The target was a bacterial SGNH hydrolase-type esterase domain-containing protein.

Target sequence: MGASSIVRWNLAEFFPDLKAINRGFGGSELSETAYYAPRTVLPYEPRLVVVYPGENDIARGVSPEAVAASFGQLVSTVHTALPQTRIVVIGLKPTRARWRFNGAMLKANELIRSFATTHPAVTYVSVTKAMLGPDGLPRPDPFVEDRQHLSGAGYDLWTEIVRPHIE

Starting minibinder: QFRIRGYEITWRVERIQGLHGPRIIIVVPVRNPRTGEIIIIIEPEDDEQAEEAEREALEWIRRLFQ

Predicted structure:
């Protein structure tokens, strides 16, 4: 039985507070993405799925643990059907508009990164360091005037970081 | 559907009822015609910002596959 760690994956082993996470789990952007993946993603049989976890969850008060558990649900949904498919997840970006949530954003990123280290087909890609200035605050040029959404320069930066992982 | 540097890009917007109201999932399958391999890029977004989100995602897809 070559059952991979993915097939026998138990969310409770990676997220000890899973009962609490599961109760918040159904309301996240990423858990909804996972729920619809059999309709929207799996029919294409992709070799690679690139996903941004959706920072709106953190801004709505969904815990970092629930966000990470939702990512685990997406991975499980994909790999149950397509065990060879790679998944690239882009970490939550630091923004001036949502700086009050930066601690929770970084915690979610670390949980997702840690999850990825135990899943060979999952790659975590950080944009955080590239988007911070020497003062430790978000650089202005990657963002439009709302200090939240990426400018053209922001998308150029993300392209430079992400493209090596999709080739 | 369109092409960038030979890649075949399909643009889909899936409209769903999320627990926090109507939402979209932007799903972008990108096919390499030489290998037949498919990469999918997924971006969830609130329905009220769908037009803006679609334009921004398209801009990034163009850069990513240049």
């Amino acid at each position: 039985m070559g059952a991979s760690s993915i097939v026998r994956w138990n969310l409770a082993e990676f997220f000890p507070d899973l009962k609490a996470i599961n109760r918040g789990f159904g309301g996240s952007e990423l858990s909804e993405t996972a729920y619809y993946a059999p309709r929207t993603v799996l029919p294409y049989e992709p070799r690679l799925v690139v996903v941004y976890p959706g920072e709106n969850d953190i801004a709505r008060g969904v815990s970092p643990e629930a966000v990470a558990a939702s990512f685990g649900q997406l991975v499980s949904t994909v790999h149950t059907a397509l065990p060879q498919t790679r998944i690239v997840v882009i970490g939550l970006k630091p923004t001036r508009a949502r700086w009050r949530f930066n601690g929770a954003m970084l915690k979610a990123n670390e949980l997702i990164r840690s999850f990825a280290t135990t899943h060979p087909a999952v790659t975590y890609v950080s944009v955080t360091k590239a988007m911070l200035g020497p003062d430790g605050l978000p650089r202005p040029d990657p963002f439009v005037e709302d200090r939240q959404h990426l400018s053209g320069a922001g998308y150029d930066l993300w392209t430079e970081i992400v493209r090596p992982h999709i080739e | 559907q369109f092409r960038i540097r030979g890649y075949e890009i399909t643009w889909r917007v899936e409209r769903i009822q999320g627990l926090h109201g109507p939402r979209i999932i932007i799903v972008v399958p990108v096919r390499n015609p030489r290998t037949g391999e498919i990469i999918i890029i997924i971006e969830p977004e609130d329905d009220e910002q769908a037009e803006e989100a679609e334009r921004e995602a398209l801009e990034w897809i163009r850069r990513l596959f240049q």

Every structure and binding outcome here came from computation, and none was measured.

## Design 1

We begin with G21->R/I40->V/E59->R in the binder. Loop residue G21 and helix residue E59 had no steady contacts, while strand residue I40 lay against target V41, Y44 and P46 and paired its backbone with L48 and V50.

It seemed from the prediction that this variant bound about as strongly as the starting design, which remained the incumbent, our best so far. V40 kept the isoleucine's contacts, R21 reached target R60, and R59 met target Y155. Individual effects could have been small or could have cancelled.

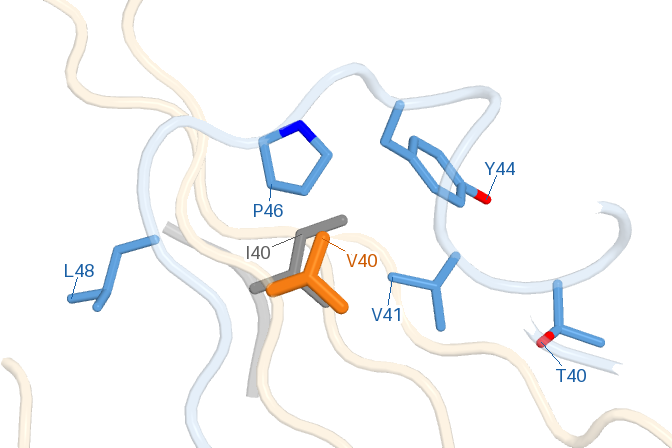
I40->V beside target V41, Y44, P46 and L48, with the old side chain gray, the new one orange and target residues blue. Throughout, dashed lines are the polar contacts of just the one model drawn; only those that persist from model to model count as bonds in the text.

## Design 2

Consider D46->R, which replaced a binder aspartate that formed a salt bridge with target R60 but sat near the like-charged E29.

Predicted binding was essentially unchanged, and the incumbent stayed. In a shifted pose, R46 formed a salt bridge with target D146 and a hydrogen bond to H149, perhaps an even trade.

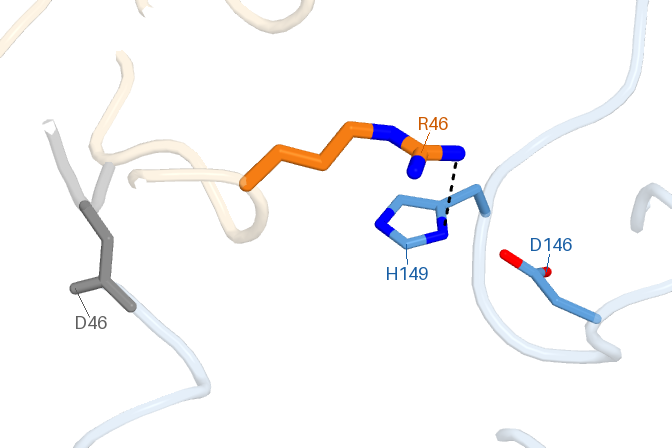
D46->R near target D146 and H149, with the old binder laid onto the new pose.

## Design 3

Next came G21->R alone, at the binder loop position that had no steady partner.

The model said it greatly strengthened the interface, and it became the incumbent. R21 lay against target R60 despite their shared charge, which arginines can tolerate by stacking. The pose also shifted: binder L19 reached target F25, H20 reached V62, and the pairing strand slid by one residue, so that I39 and I41 took over the roles of I40 and I42. The gain may have come from this rearrangement, or from a stiffer loop. In design 1, the accompanying changes had apparently offset it.

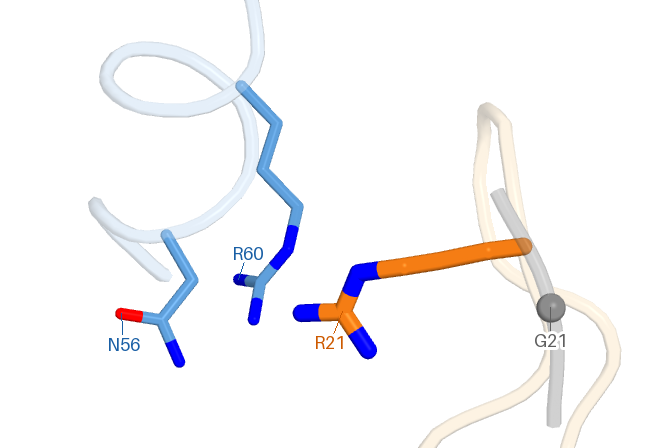
G21->R near target N56 and R60, with the old binder laid onto the new pose.

## Design 4

Let's talk about I41->F. Binder I41 now nestled against target V41, V49 and V51, with its backbone bonded to V50.

The change hurt predicted binding badly. The pose moved, and F41 only grazed target V50, without the backbone pairing. The ring was probably too bulky for that spot among the valines.

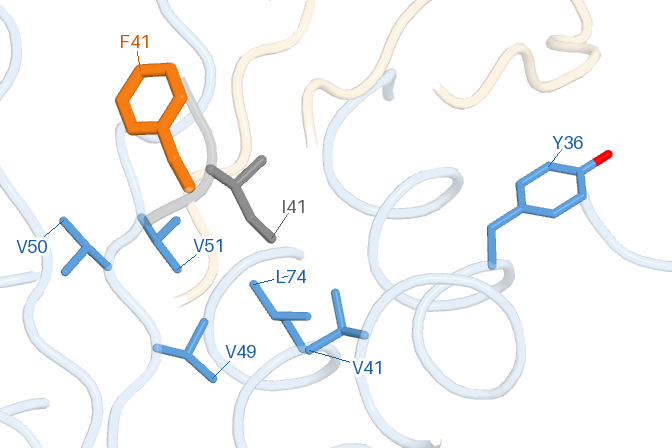
I41->F with target Y36, V41, V49, V50 and V51.

## Design 5

I16->V/I41->F/W60->F altered three hydrophobic binder residues. I16 touched target Y36, and I41 the valine cluster. On the helix, W60 lay against target I90, Y155, W158 and V162 and donated a hydrogen bond to T159.

The takeaway was that predicted binding deteriorated sharply, in a different pose. V16 kept target Y36, F41 touched only V50, and F60 lost I90 and the hydrogen bond. Since I41->F had been costly alone, the other changes could not be judged.

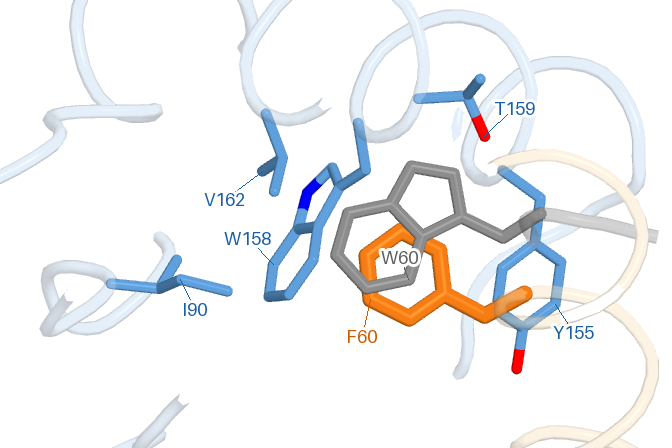
W60->F among target I90, Y155, W158, T159 and V162.

## Design 6

In I41->V/E43->Y/L64->M, the binder's I41 was changed again. E43 had touched target P53 and bonded to the backbone of G54, while L64 rested on target T159, V162, R163 and I166.

This variant appeared in the model to bind far less strongly than the incumbent. M64 preserved the leucine's contacts, but V41 lost target V49 and V51, and Y43 moved to target T33. An underfilled valine cluster was one plausible cause, though not an isolated one.

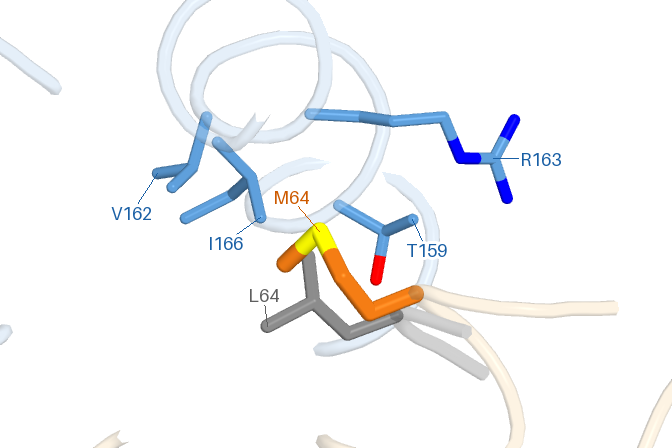
L64->M against target T159, V162, R163 and I166.

## Design 7

Consider L19->R/R21->N/V27->L. In the binder loop, L19 touched target F25, D57, V67 and S70, and R21 touched R60. Strand residue V27 only brushed target T40.

The combination greatly worsened predicted binding. The pose shifted, R19 turned to target G26 and E32, and N21 had no steady partner, although L27 settled onto target T40. Giving up the arginine that had helped earlier probably contributed.

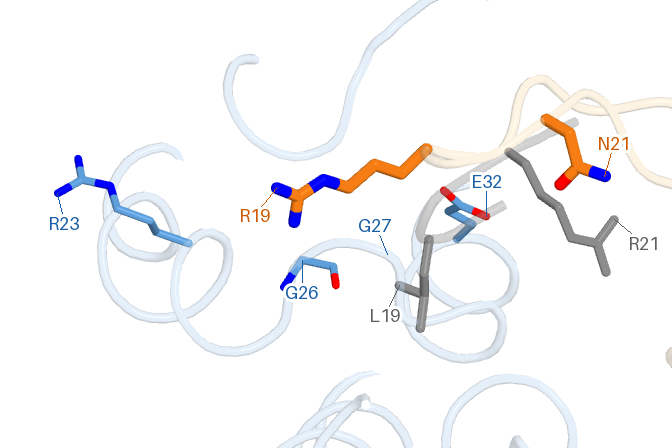
L19->R and R21->N near target R23, G26, G27 and E32, with the old binder laid onto the new pose.

## Design 8

I38->V trimmed a binder strand residue that lay against target R47 and L48.

The model said this weakened the interface severely. V38 moved to target P46 and paired its backbone with R47, much as I38 had at the start, and the loop lost target F25 and V62. Removing a methyl group may have let the strand slip back.

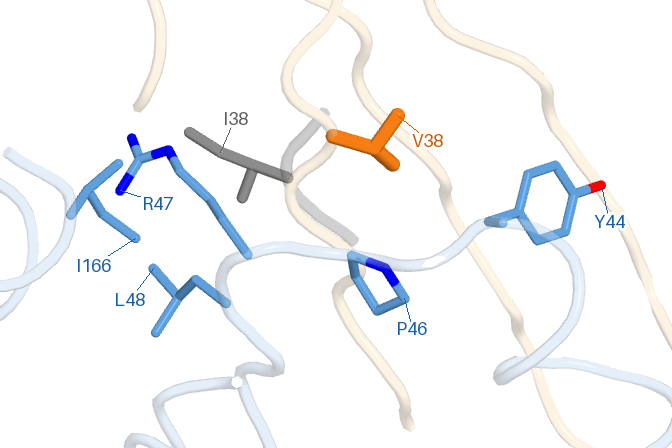
I38->V with target Y44, P46, R47, L48 and I166.

## Design 9

Let's talk about Q17->M, at a binder strand position that made only glancing contact with target E32.

It hurt predicted binding. M17 scarcely reached target L18 and Y36, while elsewhere binder R21 left target R60 and E14 lost its salt bridge to R39. The methionine apparently added little packing to compensate.

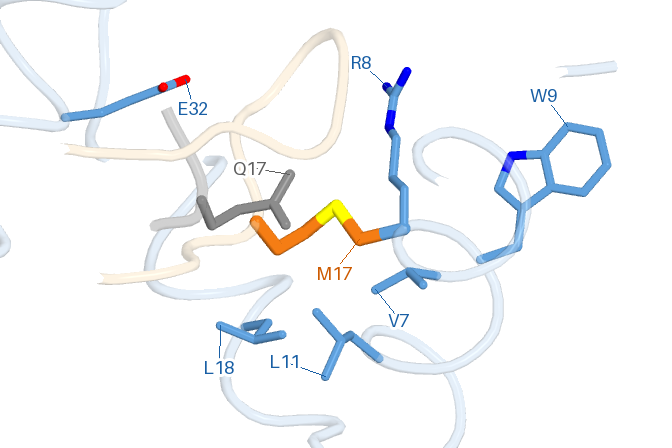
Q17->M with target V7, R8, W9, L11, L18 and E32.

## Design 10

R12->Q removed the charge from a binder strand residue that leaned on target Y44 and hydrogen-bonded to it.

Here the takeaway was a steep fall in predicted binding. Yet Q12 kept both interactions, so local contacts did not explain it. Farther away, binder E43 lost target P53 and E45 lost its bond to N56.

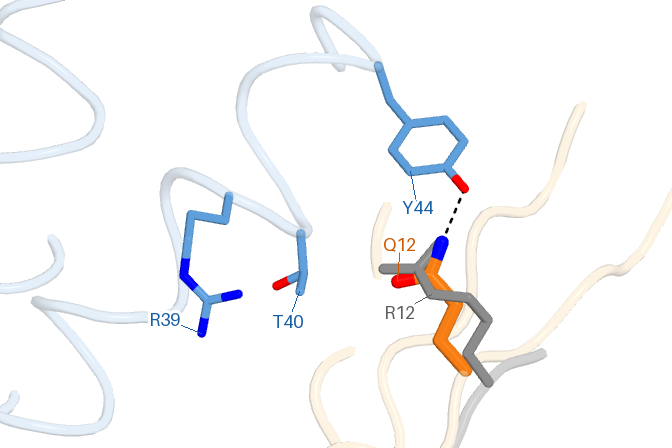
R12->Q near target R39, T40 and Y44.

## Design 11

R12->E/R21->Y/P44->I replaced the binder's arginines at target Y44 and R60, along with a proline whose backbone bonded to target N56.

By the prediction, this variant seemed to bind much less strongly than the incumbent. In a shifted pose, E12 kept only the hydrogen bond to target Y44, Y21 touched R60 and bonded to D57, and I44 had no steady contact. Losing the proline may have reshaped the strand's end, but no change could be singled out.

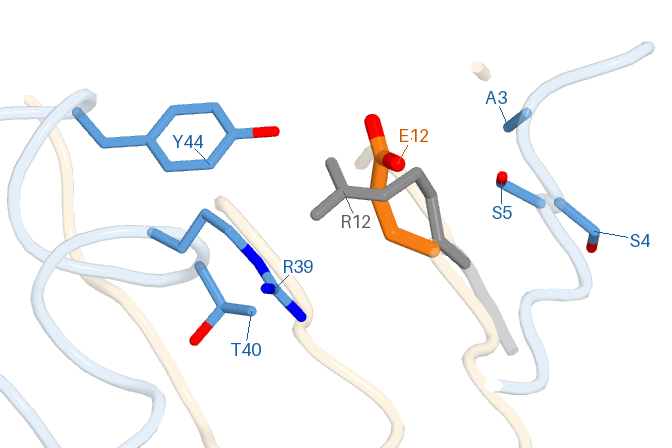
R12->E with target S5, R39, T40 and Y44.

## Design 12

Consider E14->A, which removed a binder glutamate that formed a salt bridge with target R39 and rested on T40.

It worsened predicted binding. The pose shifted, with A14 touching target W9 and binder W11 pairing with the backbone of target V7. The salt bridge had probably helped hold this strand in place.

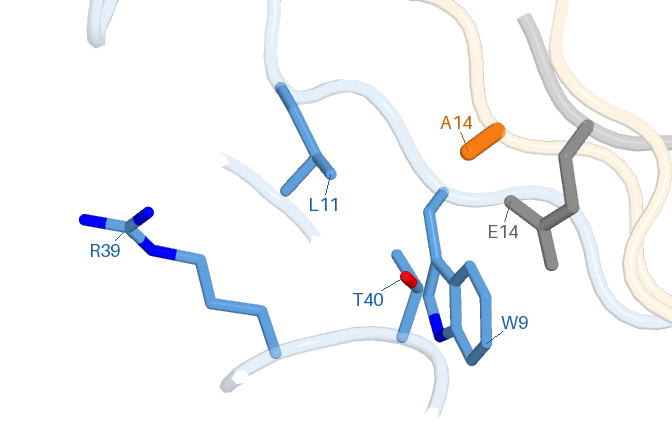
E14->A with target W9, L11, R39 and T40.

## Design 13

I38->M put a flexible, unbranched side chain where the binder's isoleucine met target R47 and L48.

The model said the interface became much weaker. M38 kept target L48 and reached I166, but lost R47 as the pose moved. Like valine, methionine seemed unable to reproduce isoleucine's fit.

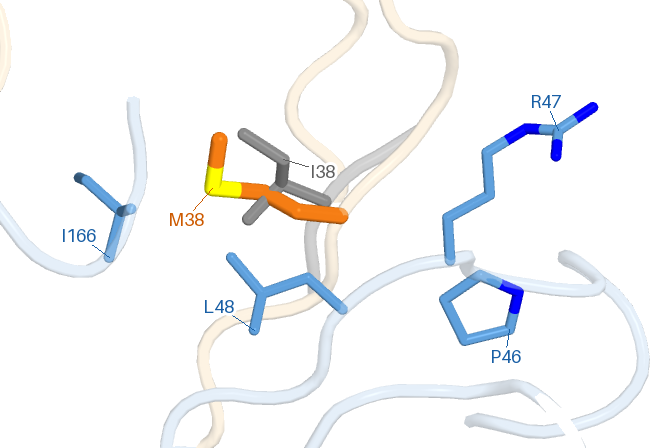
I38->M beside target P46, R47, L48 and I166.

## Design 14

Let's talk about R23->K/E37->Y/D47->A. Binder R23 was only lightly in touch with target D57, E37 lay on target Y44 and paired with the backbone of R47, and D47 hydrogen-bonded to target N56.

Together they hurt predicted binding. K23 gained a salt bridge to target E32 and Y37 added P46, but A47 touched nothing steadily. The lost N56 bond, and the loop's loss of target F25 and V62, may have outweighed those gains.

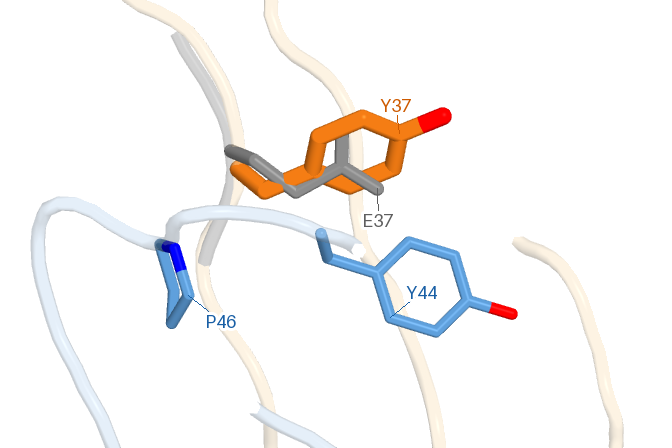
E37->Y against target Y44 and P46.

## Design 15

I39->L/I40->L/W60->Q changed the binder's strand and helix together. I39 lay on target V41, Y44 and P46 and paired with L48 and V50, I40 touched V50, and W60 filled the patch around target W158.

The takeaway was that predicted binding deteriorated greatly. Although the pose shifted, both leucines kept their predecessors' contacts, whereas Q60 held only target Y155. That made the loss of the large aromatic ring the leading suspect, though it was not tested alone.

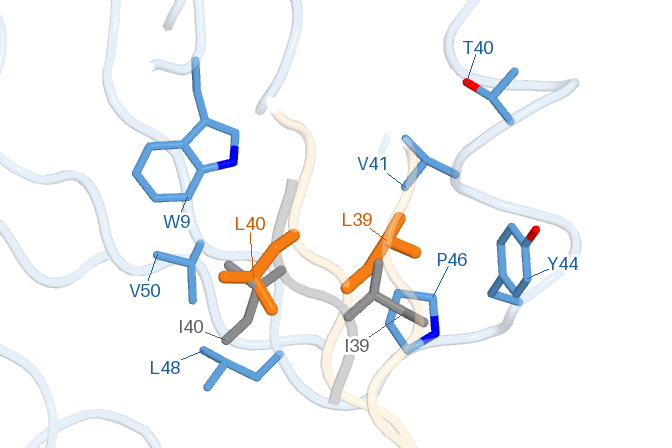
I39->L and I40->L with target V41, Y44, P46, L48 and V50.

## Design 16

I38->L exchanged the binder isoleucine at target R47 and L48 for its isomer.

The variant seemed, in the model, to bind far more weakly than the incumbent. L38 retained only target L48, and the loop lost target F25, V62 and R60. With valine, methionine and leucine all faring poorly, this position apparently needed both isoleucine's size and its strand-favoring beta branch.

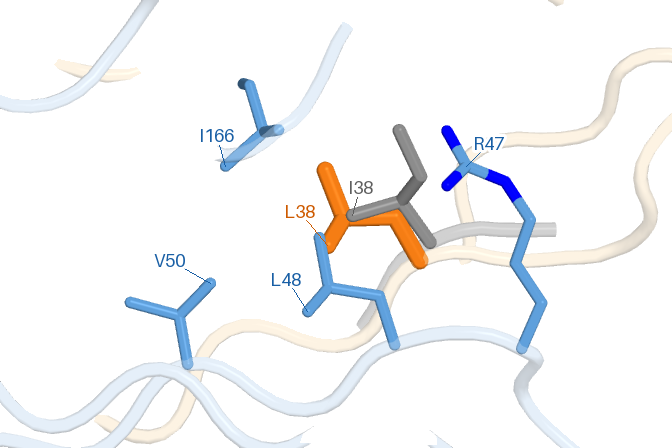
I38->L beside target R47, L48, V50 and I166.

## Design 17

Consider Q17->V, a return to the binder glutamine that just skimmed target E32.

It worsened predicted binding by a wide margin. V17 had no steady contact, and the neighboring loop lost target F25 and V62. Both hydrophobic replacements had now fared worse, suggesting a preference for a polar residue that glutamine's sparse contacts did not explain.

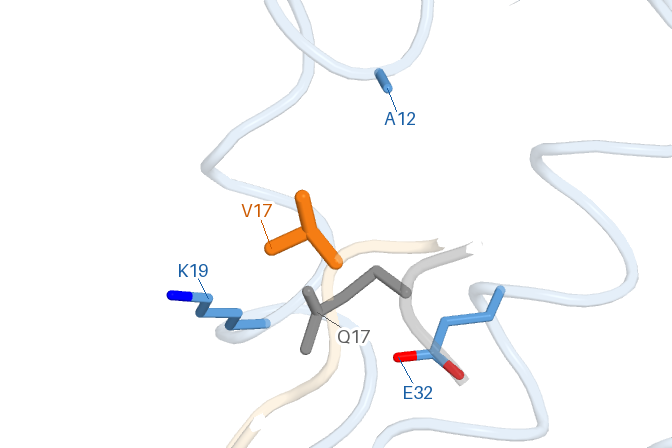
Q17->V with target A12, K19 and E32.

## Design 18

P29->S replaced a binder proline that rested on target Y44.

The model said the interface stayed about as strong, and the incumbent was kept. S29 still touched target Y44, so the proline ring seemed dispensable for that contact.

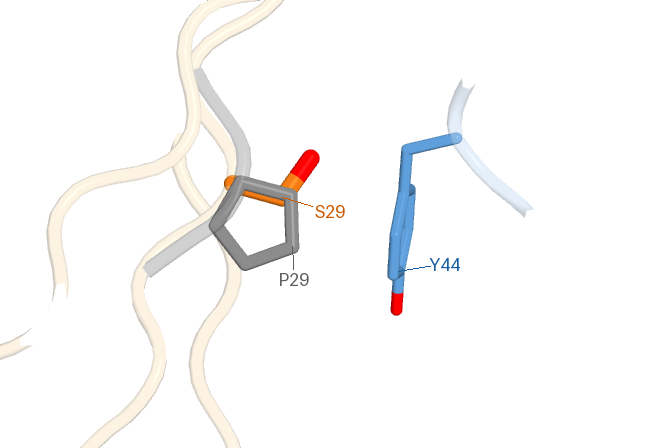
P29->S beside target Y44.

## Design 19

Let's talk about R12->E/E37->S/E43->F. Binder R12 and E37 both lay on target Y44, with E37 also paired to the backbone of R47, while E43 touched target P53 and bonded to G54.

The combination helped predicted binding and became the incumbent. E12 kept its packing and hydrogen bond with target Y44, S37 rested on target R47, and F43 had no steady contact. The strand returned to its starting register, and binder R23 regained its salt bridge to target E29. The gain may have reflected this overall reseating, but no single change could be credited, and R12->E had also appeared in a much weaker design.

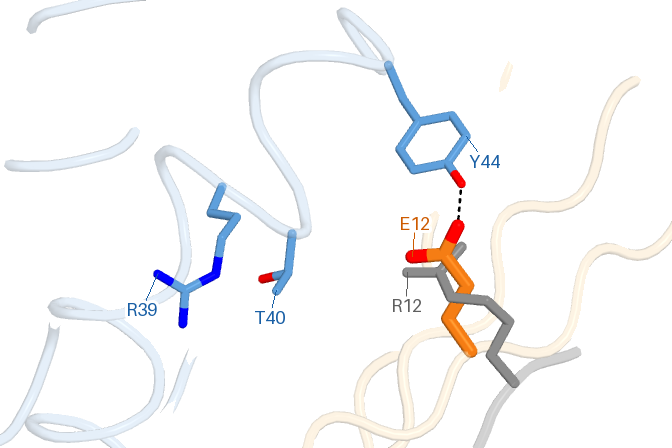
R12->E near target R39, T40 and Y44.

## What the predictions favored

Design 19 was the best overall, carrying R12->E/G21->R/E37->S/E43->F, and was predicted to bind far better than the start.

Final sequence: QFRIRGYEITWEVERIQGLHRPRIIIVVPVRNPRTGSIIIIIFPEDDEQAEEAEREALEWIRRLFQ

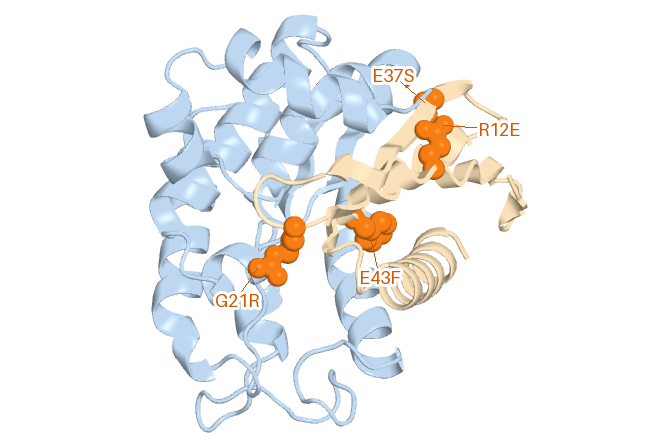
The final complex, with the target pale blue, the binder pale orange and side chains that differ from the start as orange spheres.

The predictions favored an isoleucine-rich binder strand, positions 38 to 42, pairing with the target backbone at R47, L48 and V50 and covering V41, Y44, P46, V49 and V51. It adopted more than one register, but valine, leucine or methionine at 38 and phenylalanine at 41 were each costly in the register tested.

On the binder helix, they favored keeping W60 against target I90, Y155, W158 and V162, with its hydrogen bond to T159, although it was only replaced alongside other changes. Binder R63 at target D156, and L64 and F65 at target I166, completed that surface.

Around the edges, they favored binder R21 against target R60, the only change that helped on its own, and an acidic residue at 14 facing target R39. Binder R23 ended up among target E29, E32 and D57, a natural setting for a positive charge. Position 12 hydrogen-bonded to target Y44 with either charge, but its effect was hard to read, while positions 29 and 46 tolerated the replacements tried.

Finally, the predictions argued against hydrophobic residues at 17 and against assuming that a conservative swap in the pairing strand was safe, since even a small change there could reseat the whole binder.